The binder covered a broad patch of a methyltransferase domain-containing protein from Actinomycetes. This surface took in a helical stretch near the target's N-terminus and several loops rich in proline, histidine and aromatic residues.

Target sequence: MTASPAPEQLPEPAQFWEHAYSDSTRVWSGRPNESLVFAASPLRPGRALDLACGEGADAIWLARRGWTVTGVDISPSATRRARKGAEDAGLTPAQCRFITADLSQWSGDGTFDLVSSCFMHSPVALDRTSILRRMAQLVAPAGHLLVISHGAMPPWAPIVHGHRPFIPEDQVAELALDPQLWAITLDTRRPRQVTTPEGQDFILEDAVTVFQRL

The starting design was a 63-residue minibinder with three helices: MKKKRKLITAEEFMEYFDVFMKMIKKGTSVEEIYKKLEEVEKEIEEDQFEVLYNLVYHFIYAN

Modelled complex:
């Protein structure tokens, strides 16, 4: 393991993500994550918080399933697109709203029956574990924290001189939530179809972990 | 014989990232993208390259 570069050697997270979103009309597929659909479908809708919601596909899907959704993303361009997407889907702001905020500094208000984090991974100065632990505090009793990340790198994926993607090996161990306060209701790996830039389809692996607040 | 790896600025890092985003948006094959990553790996500090590599991976393979 090597030390992280100094802050001036990397762009600030807000600057990086706004650049990534502002330089494109759409960054992501526009479809909800399959693993989110899988893990959230059996849950009874209530209030949902979607962390690092990006352009809003997951939040919009949850809202269409009856959740009252708040999405949070650091990029104003991303949240602007998410609001447009929700409006185009016929959702009101009461059903689906979006906040532009830096999760490292955002404390949230109230409690939620679901807090979801899908691919909340940024090599650019993100303390993901600290953020997830703080956001876990917003989960109401009997509510759920849903964490989806990249799973194992497929053996056919190209590797540049031994460099490998940063993939959480054990989300339960990483978060280390108090087992007297949290149950693990799901901790599994799931296949996910992805389409490469040139249009080739592959099956990747998602890591899907669900905690329930006792 | 070997090129000296450069410790680049945050602004230069964004320029490298933009090259890869243009390649992704144009539908460049993963093979060609990774060949470009191999070139960049020789040009910049290893820790900065590790961050860039993981961002490119994320933008290719996330939803």
């Amino acid at each position: 393991m090597t030390a992280s570069p100094a802050p001036e050697q990397l762009p600030e997270p807000a600057q990086f993500w706004e650049h990534a979103y502002s330089d494109s009309t759409r960054v992501w597929s526009g479809r909800p994550n399959e693993s989110l659909v899988f893990a959230a479908s059996p849950l009874r809708p209530g209030r949902a918080l979607d962390l690092a919601c990006g352009e809003g596909a997951d939040a919009i899907w949850l809202a269409r399933r009856g959740w009252t959704v708040t999405g949070v993303d650091i990029s104003p361009s991303a949240t602007r697109r998410a609001r447009k997407g929700a409006e185009d889907a016929g959702l009101t702001p009461a059903q689906c709203r979006f906040i532009t905020a830096d999760l490292s500094q955002w404390s949230g208000d109230g409690t939620f029956d679901l807090v979801s984090s899908c691919f909340m991974h940024s090599p650019v100065a993100l303390d993901r574990t600290s953020i997830l632990r703080r956001m876990a505090q917003l989960v109401a009793p009997a509510g759920h924290l849903l964490v989806i990340s990249h799973g194992a790198m497929p053996p056919w994926a190209p590797i540049v001189h031994g460099h490998r993607p940063f993939i959480p090996e054990d989300q339960v161990a990483e978060l280390a939530l108090d087992p007297q306060l949290w149950a693990i209701t799901l901790d599994t790996r799931r296949p996910r179809q992805v389409t490469t830039p040139e249009g080739q389809d592959f099956i990747l692996e998602d890591a899907v972990t669900v905690f329930q607040r006792l | 014989m070997k090129k000296k790896r450069k410790l680049i600025t945050a602004e230069e890092f964004m320029e490298y990232f933009d090259v890869f985003m243009k390649m992704i948006k144009k539908g460049t094959s993963v093979e060609e993208i990774y060949k470009k990553l191999e070139e960049v790996e020789k040009e910049i500090e290893e820790d900065q390259f590790e961050v860039l590599y993981n961002l490119v991976y994320h933008f290719i393979y996330a939803n």

Nothing was tested at the bench, so every structure and every effect on binding below is a prediction. Each step applied its swaps to the best design so far, called the current lead.

## Step 1: D47F/H58M

With D47F/H58M, the binder was predicted to bind more tightly than the starting design. Both swaps were in helix 3. D47 had rested against target P5, whereas F47 lay against target Q9 and L10. M58 kept the histidine's contact with target W28 and traded F119 for W17, H121 and P123. Nonpolar side chains plausibly suited these largely greasy surroundings, though neither swap was tested alone. This design became the current lead.

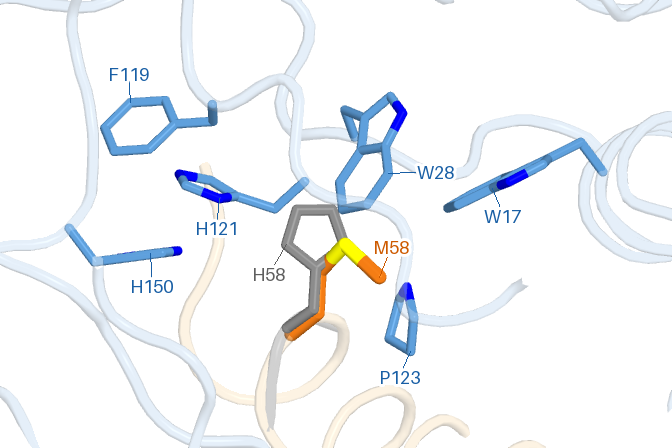
H58M near target W17, W28, H121 and P123, with the old side chain gray, the new one orange and target residues blue. Here and below, any dashes link polar atoms that lie close in one sampled model; the text follows the consensus of the predictions, so the two can differ.

## Step 2: L37P/E46D

L37P/E46D made predicted binding far worse. Binder L37 and E46 had only grazed target V160 and H163, respectively, and the variant could not be placed reliably on the target. Proline lacks the backbone NH that a helix relies on, so it may have disrupted helix 2.

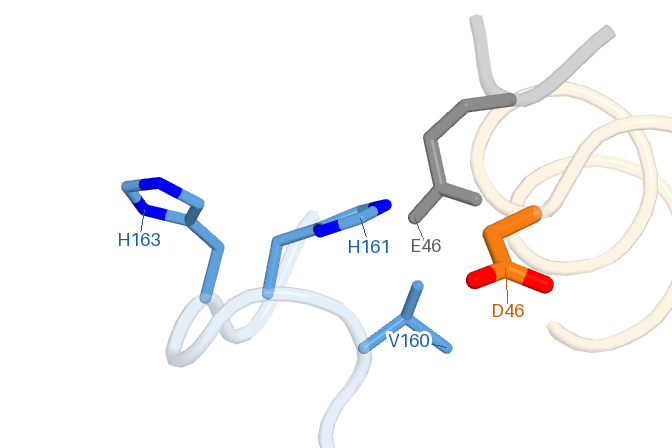
E46D beside target V160, H161 and H163.

## Step 3: A10L/D18Q

Once A10L/D18Q was made, the modelled grip was far looser. In helix 1, A10 had nestled against target L10 and P11 and shared a backbone hydrogen bond with E8, while D18 had hydrogen-bonded to target H19. No dependable binding arrangement emerged, so crowding by leucine or a weaker pairing with the histidine could only be guesses.

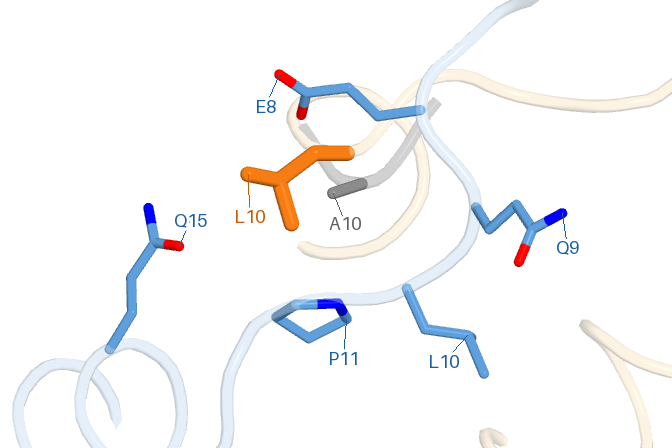
A10L among target E8, Q9, L10 and P11.

## Step 4: A10M/E38M

The A10M/E38M binder was expected to bind far more loosely than the current lead. M10 spread across target E8 through P11 but lost alanine's backbone hydrogen bond. In helix 2, M38 gave up the glutamate's contact with target V160, and binder V30 lost its backbone hydrogen bond to target E198. The long methionines may have shifted how the binder sat.

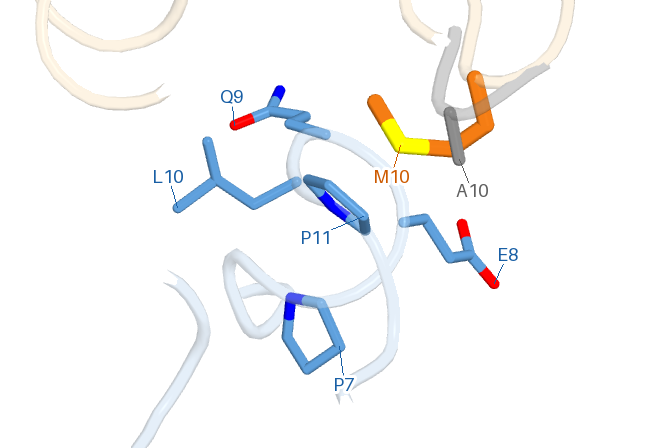
A10M alongside target E8, Q9, L10 and P11.

## Step 5: K22D/F59L

K22D/F59L weakened predicted binding. Binder position 22 had no lasting contact with the target before or after. In helix 3, F59 had touched target W17, V27 and W28, while L59 reached only W28. Leucine probably covered this aromatic cluster less well than a flat ring, although the charge reversal could also have mattered.

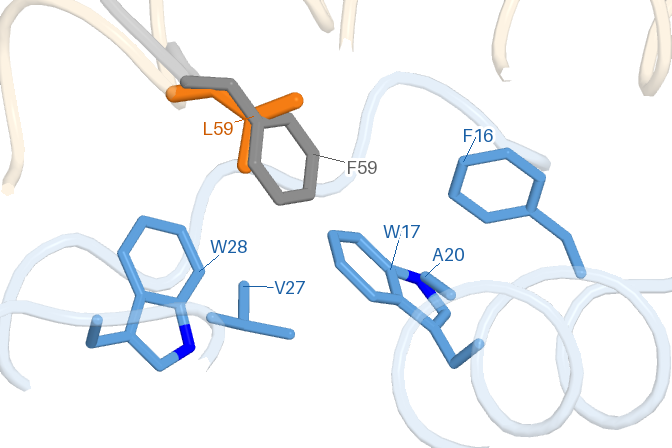
F59L near target W17, V27 and W28.

## Step 6: F17I/I33M

After F17I/I33M, the computed hold on the target was much weaker. F17 in helix 1 had spanned target F16, H19 and A20, but I17 kept only F16. M33 in helix 2 pressed on target P197, which isoleucine had merely brushed. That gain apparently did not offset the lost reach of the ring, or methionine carried a cost of its own.

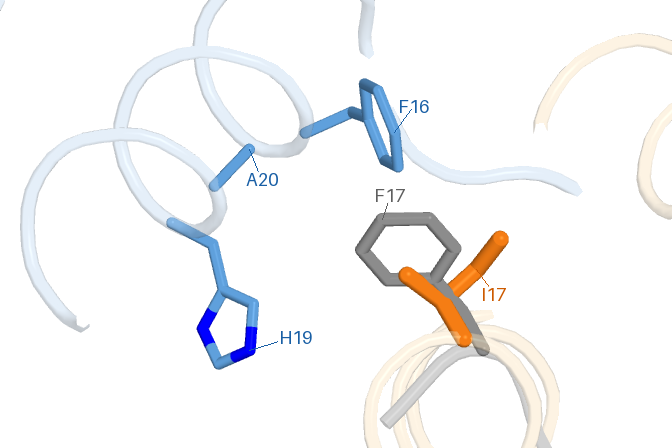
F17I facing target F16, H19 and A20.

## Step 7: E50D/N54Y

With E50D/N54Y in helix 3, the binder was predicted to bind more loosely. The shorter D50 lost the glutamate's hydrogen bond to target H163. Y54 added contacts with target H121 and I167, but gave up P165 and the asparagine's hydrogen bond to the backbone of F166. The extra bulk seemed a poor trade for those polar links.

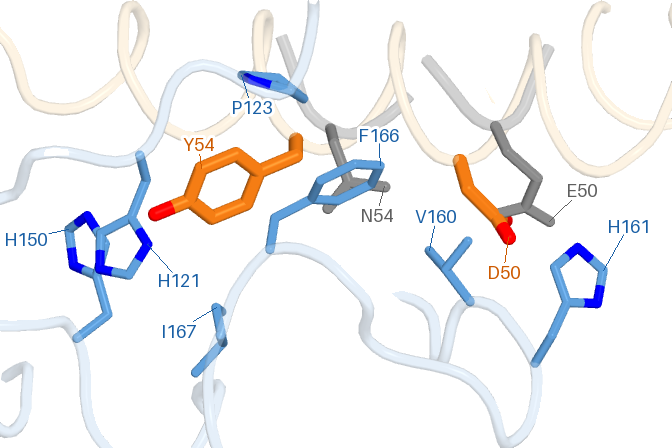
N54Y and E50D near target H121, P123, H161, F166 and I167.

## Step 8: M58F/F59L

M58F/F59L made modelled binding far worse. F58 kept target H121 and P123 and reached H150, but left W17 and W28. L59 again touched only target W28. The drop exceeded that of step 5, which shared F59L, suggesting that flexible methionine fitted beside the tryptophans better than a rigid ring.

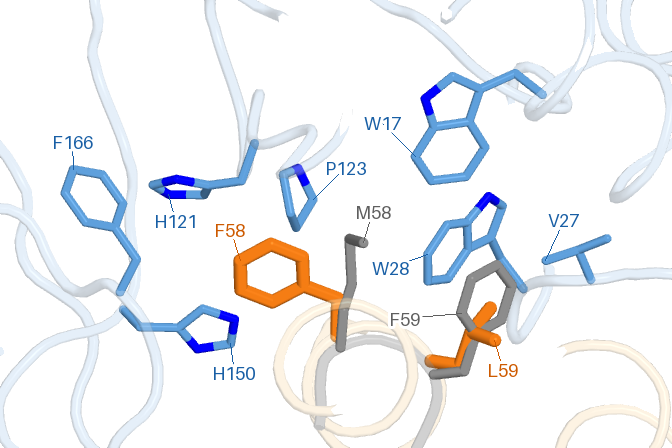
M58F and F59L near target W17, V27, W28, H121, P123 and H150.

## Step 9: I8Y/F47Q

Once I8Y/F47Q was in place, the expected grip loosened. Binder position 8, in the opening loop, only skimmed target Q9 either way. Q47 left target Q9 and L10 for A3 and P5, hydrogen-bonding to the A3 backbone. An exposed bond near the chain's end was probably worth less than the phenylalanine's nonpolar contact.

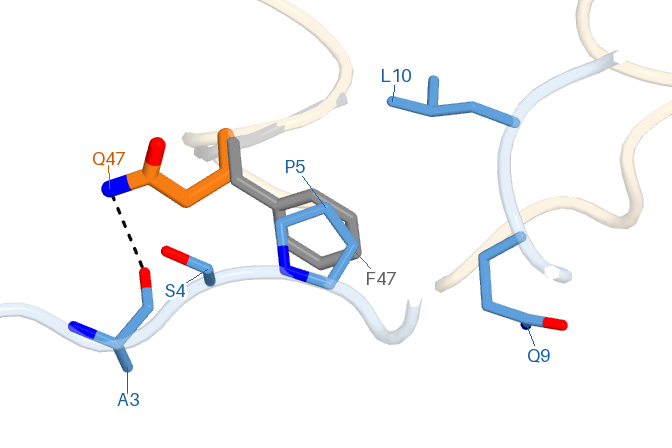
F47Q near target A3, P5, Q9 and L10.

## Step 10: M14L/A62S

The M14L/A62S binder was predicted to bind more tightly. L14 in helix 1 touched target P11, F16 and H19, just as methionine had. In the closing loop, S62 kept alanine's contact with target W28 and added a hydrogen bond to H150. Either that hydroxyl or leucine's lower flexibility could explain the gain. Both swaps joined the current lead.

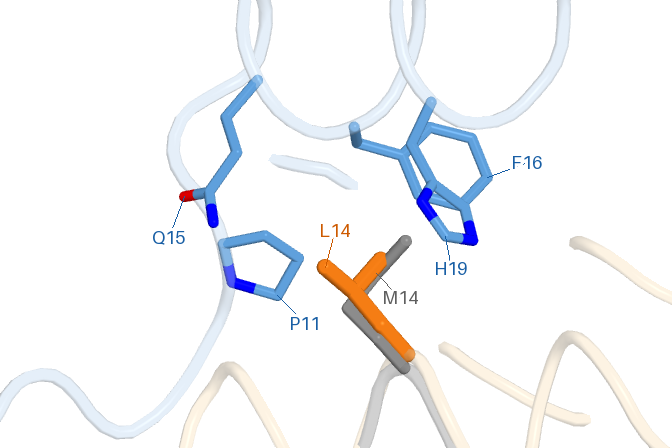
M14L against target P11, F16 and H19.

## Step 11: I33R/L55I

I33R/L55I sharply reduced computed binding. R33 lost the isoleucine's light touch on target P197. I55 in helix 3 kept target F16 and P123 but lost V124, and binder F47 came away from target L10. Isoleucine branches close to the backbone and may have fitted awkwardly, while arginine may have unsettled helix 2.

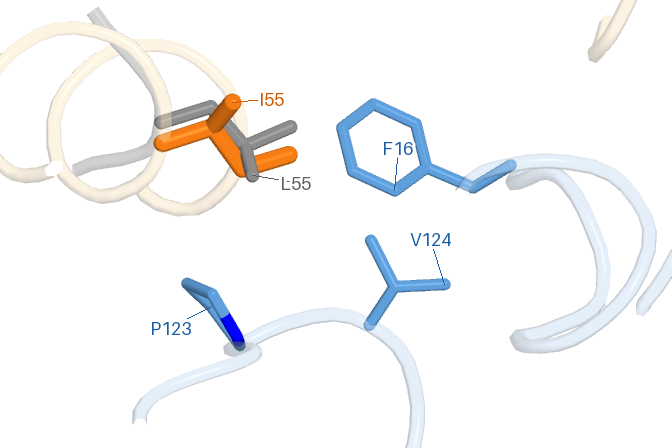
L55I beside target F16, P123 and V124.

## Step 12: A10V/F13L

After A10V/F13L, the predicted grip was far looser. V10 touched target Q9, L10 and P11 but lacked the backbone hydrogen bond to E8. L13 kept only P11 of the target L10 and P11 pair that phenylalanine had covered, and binder L14 lost P11. Helix 1 seemed less well seated on this stretch.

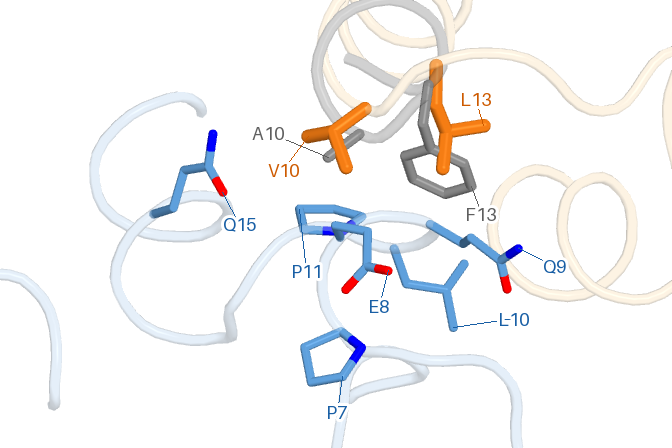
A10V and F13L near target E8, Q9, L10 and P11.

## Step 13: E31S/Y61F

With E31S/Y61F, the binder was expected to bind about as well as the current lead. Position 31 in helix 2 stayed clear of the target. F61, at the end of helix 3, kept tyrosine's contact with target L204 and backbone hydrogen bond to R192, and added W156 and F202. However, binder S62 lost its bond to target H150. The tyrosine hydroxyl looked dispensable, but neither swap was kept.

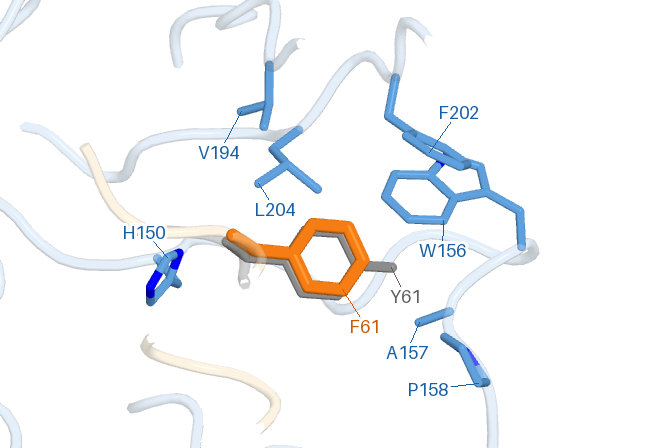
Y61F near target H150, W156, F202 and L204.

## Step 14: D18T/F47V

D18T/F47V made predicted binding far worse. T18 still hydrogen-bonded to target H19, though it no longer lay against it. V47 lost the phenylalanine's hold on target Q9 and L10 altogether. Alongside step 9, this suggested that position 47 needed size as well as nonpolar character, though losing the aspartate may have contributed.

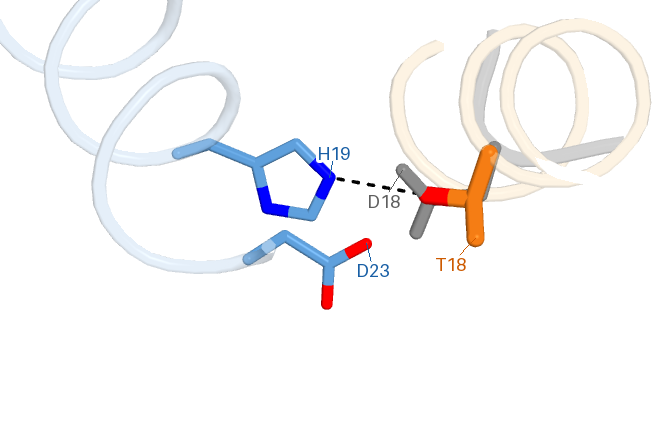
D18T beside target H19 and D23.

## Step 15: F13I/L55A

Once F13I/L55A was made, the modelled grip tightened. Unlike the leucine of step 12, I13 preserved contact with both target L10 and P11. A55 let go of target V124 but kept F16 and P123, while binder M58 gained contacts with target W28 and P123. The smaller side chain may have let helix 3 settle more comfortably. The pair was carried forward into the current lead.

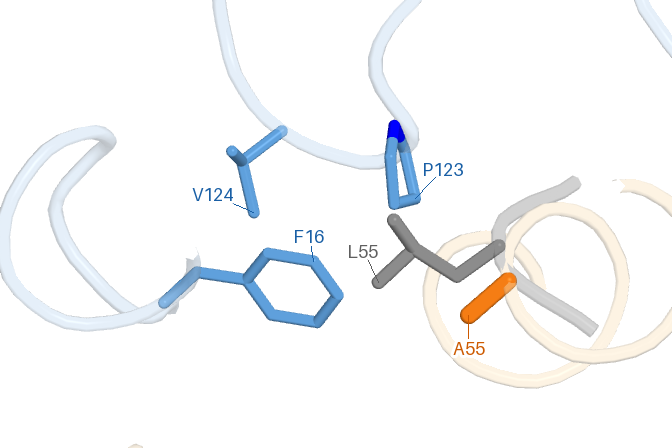
L55A facing target F16, P123 and V124.

## Step 16: A10V/E50A

The A10V/E50A binder was predicted to bind much like the current lead, which stayed unchanged. V10 again lost the backbone hydrogen bond to target E8 while touching Q9, and A50 retained only a faint contact with target H163. Valine was therefore tolerable in this setting. The drop in step 12 may have come from F13L or from that particular combination.

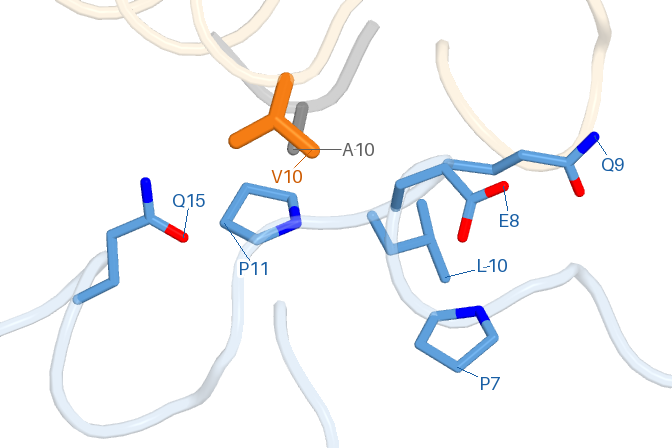
A10V alongside target E8, Q9, L10 and P11.

## Step 17: E46H/A55Y

E46H/A55Y greatly weakened computed binding. H46, like the glutamate, only brushed target H163. Y55 kept target F16 and P123 and regained V124, but farther along helix 3, binder I60 lost target P197. Tyrosine may have wedged the helix outward, although the swap at position 46 could share the blame.

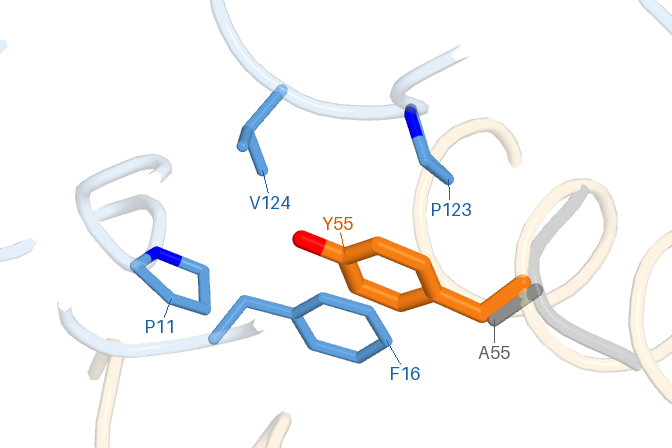
A55Y near target F16, P123 and V124.

## What the target favored

The best design came from step 15 and carried F13I/M14L/D47F/L55A/H58M/A62S. It was predicted to bind far better than the starting design, with a confidently modelled interface.

Final sequence: MKKKRKLITAEEILEYFDVFMKMIKKGTSVEEIYKKLEEVEKEIEEFQFEVLYNAVYMFIYSN

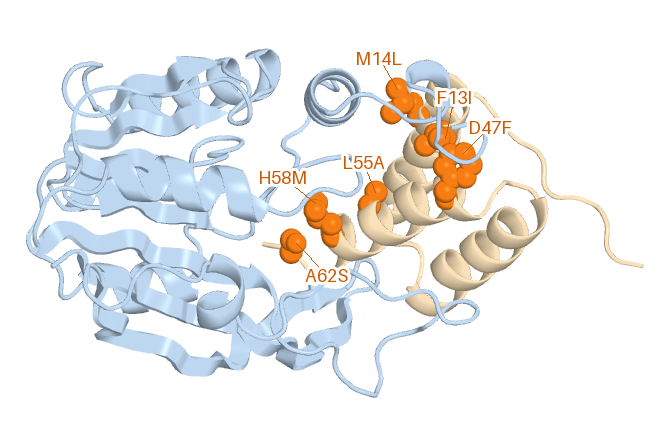
The whole final complex, with the target pale blue, the binder pale orange and side chains changed from the start as orange spheres.

Because the swaps came in pairs, the lessons for single positions are inferences. In helix 3, the predictions favor a large nonpolar ring at 47 against target Q9 and L10, and a small residue at 55 facing target F16 and P123. They also favor methionine at 58 and phenylalanine at 59 beside target W17 and W28, then an aromatic at 61 by target L204.

In helix 1, they favor a compact residue at 10, isoleucine at 13 and leucine at 14 around target P11, and phenylalanine at 17 over target F16 to A20. The favored polar residues are binder D18 at target H19, binder N54 beside target P123 and binder S62 at target H150.

The predictions argue against long side chains at binder position 10, tyrosine at 54 or 55, smaller replacements at 17, 47 or 59, and proline within helix 2. Binder I33 and E46 also look safest left alone, since every design that changed either was predicted to bind far worse, though their slight target contacts do not explain why.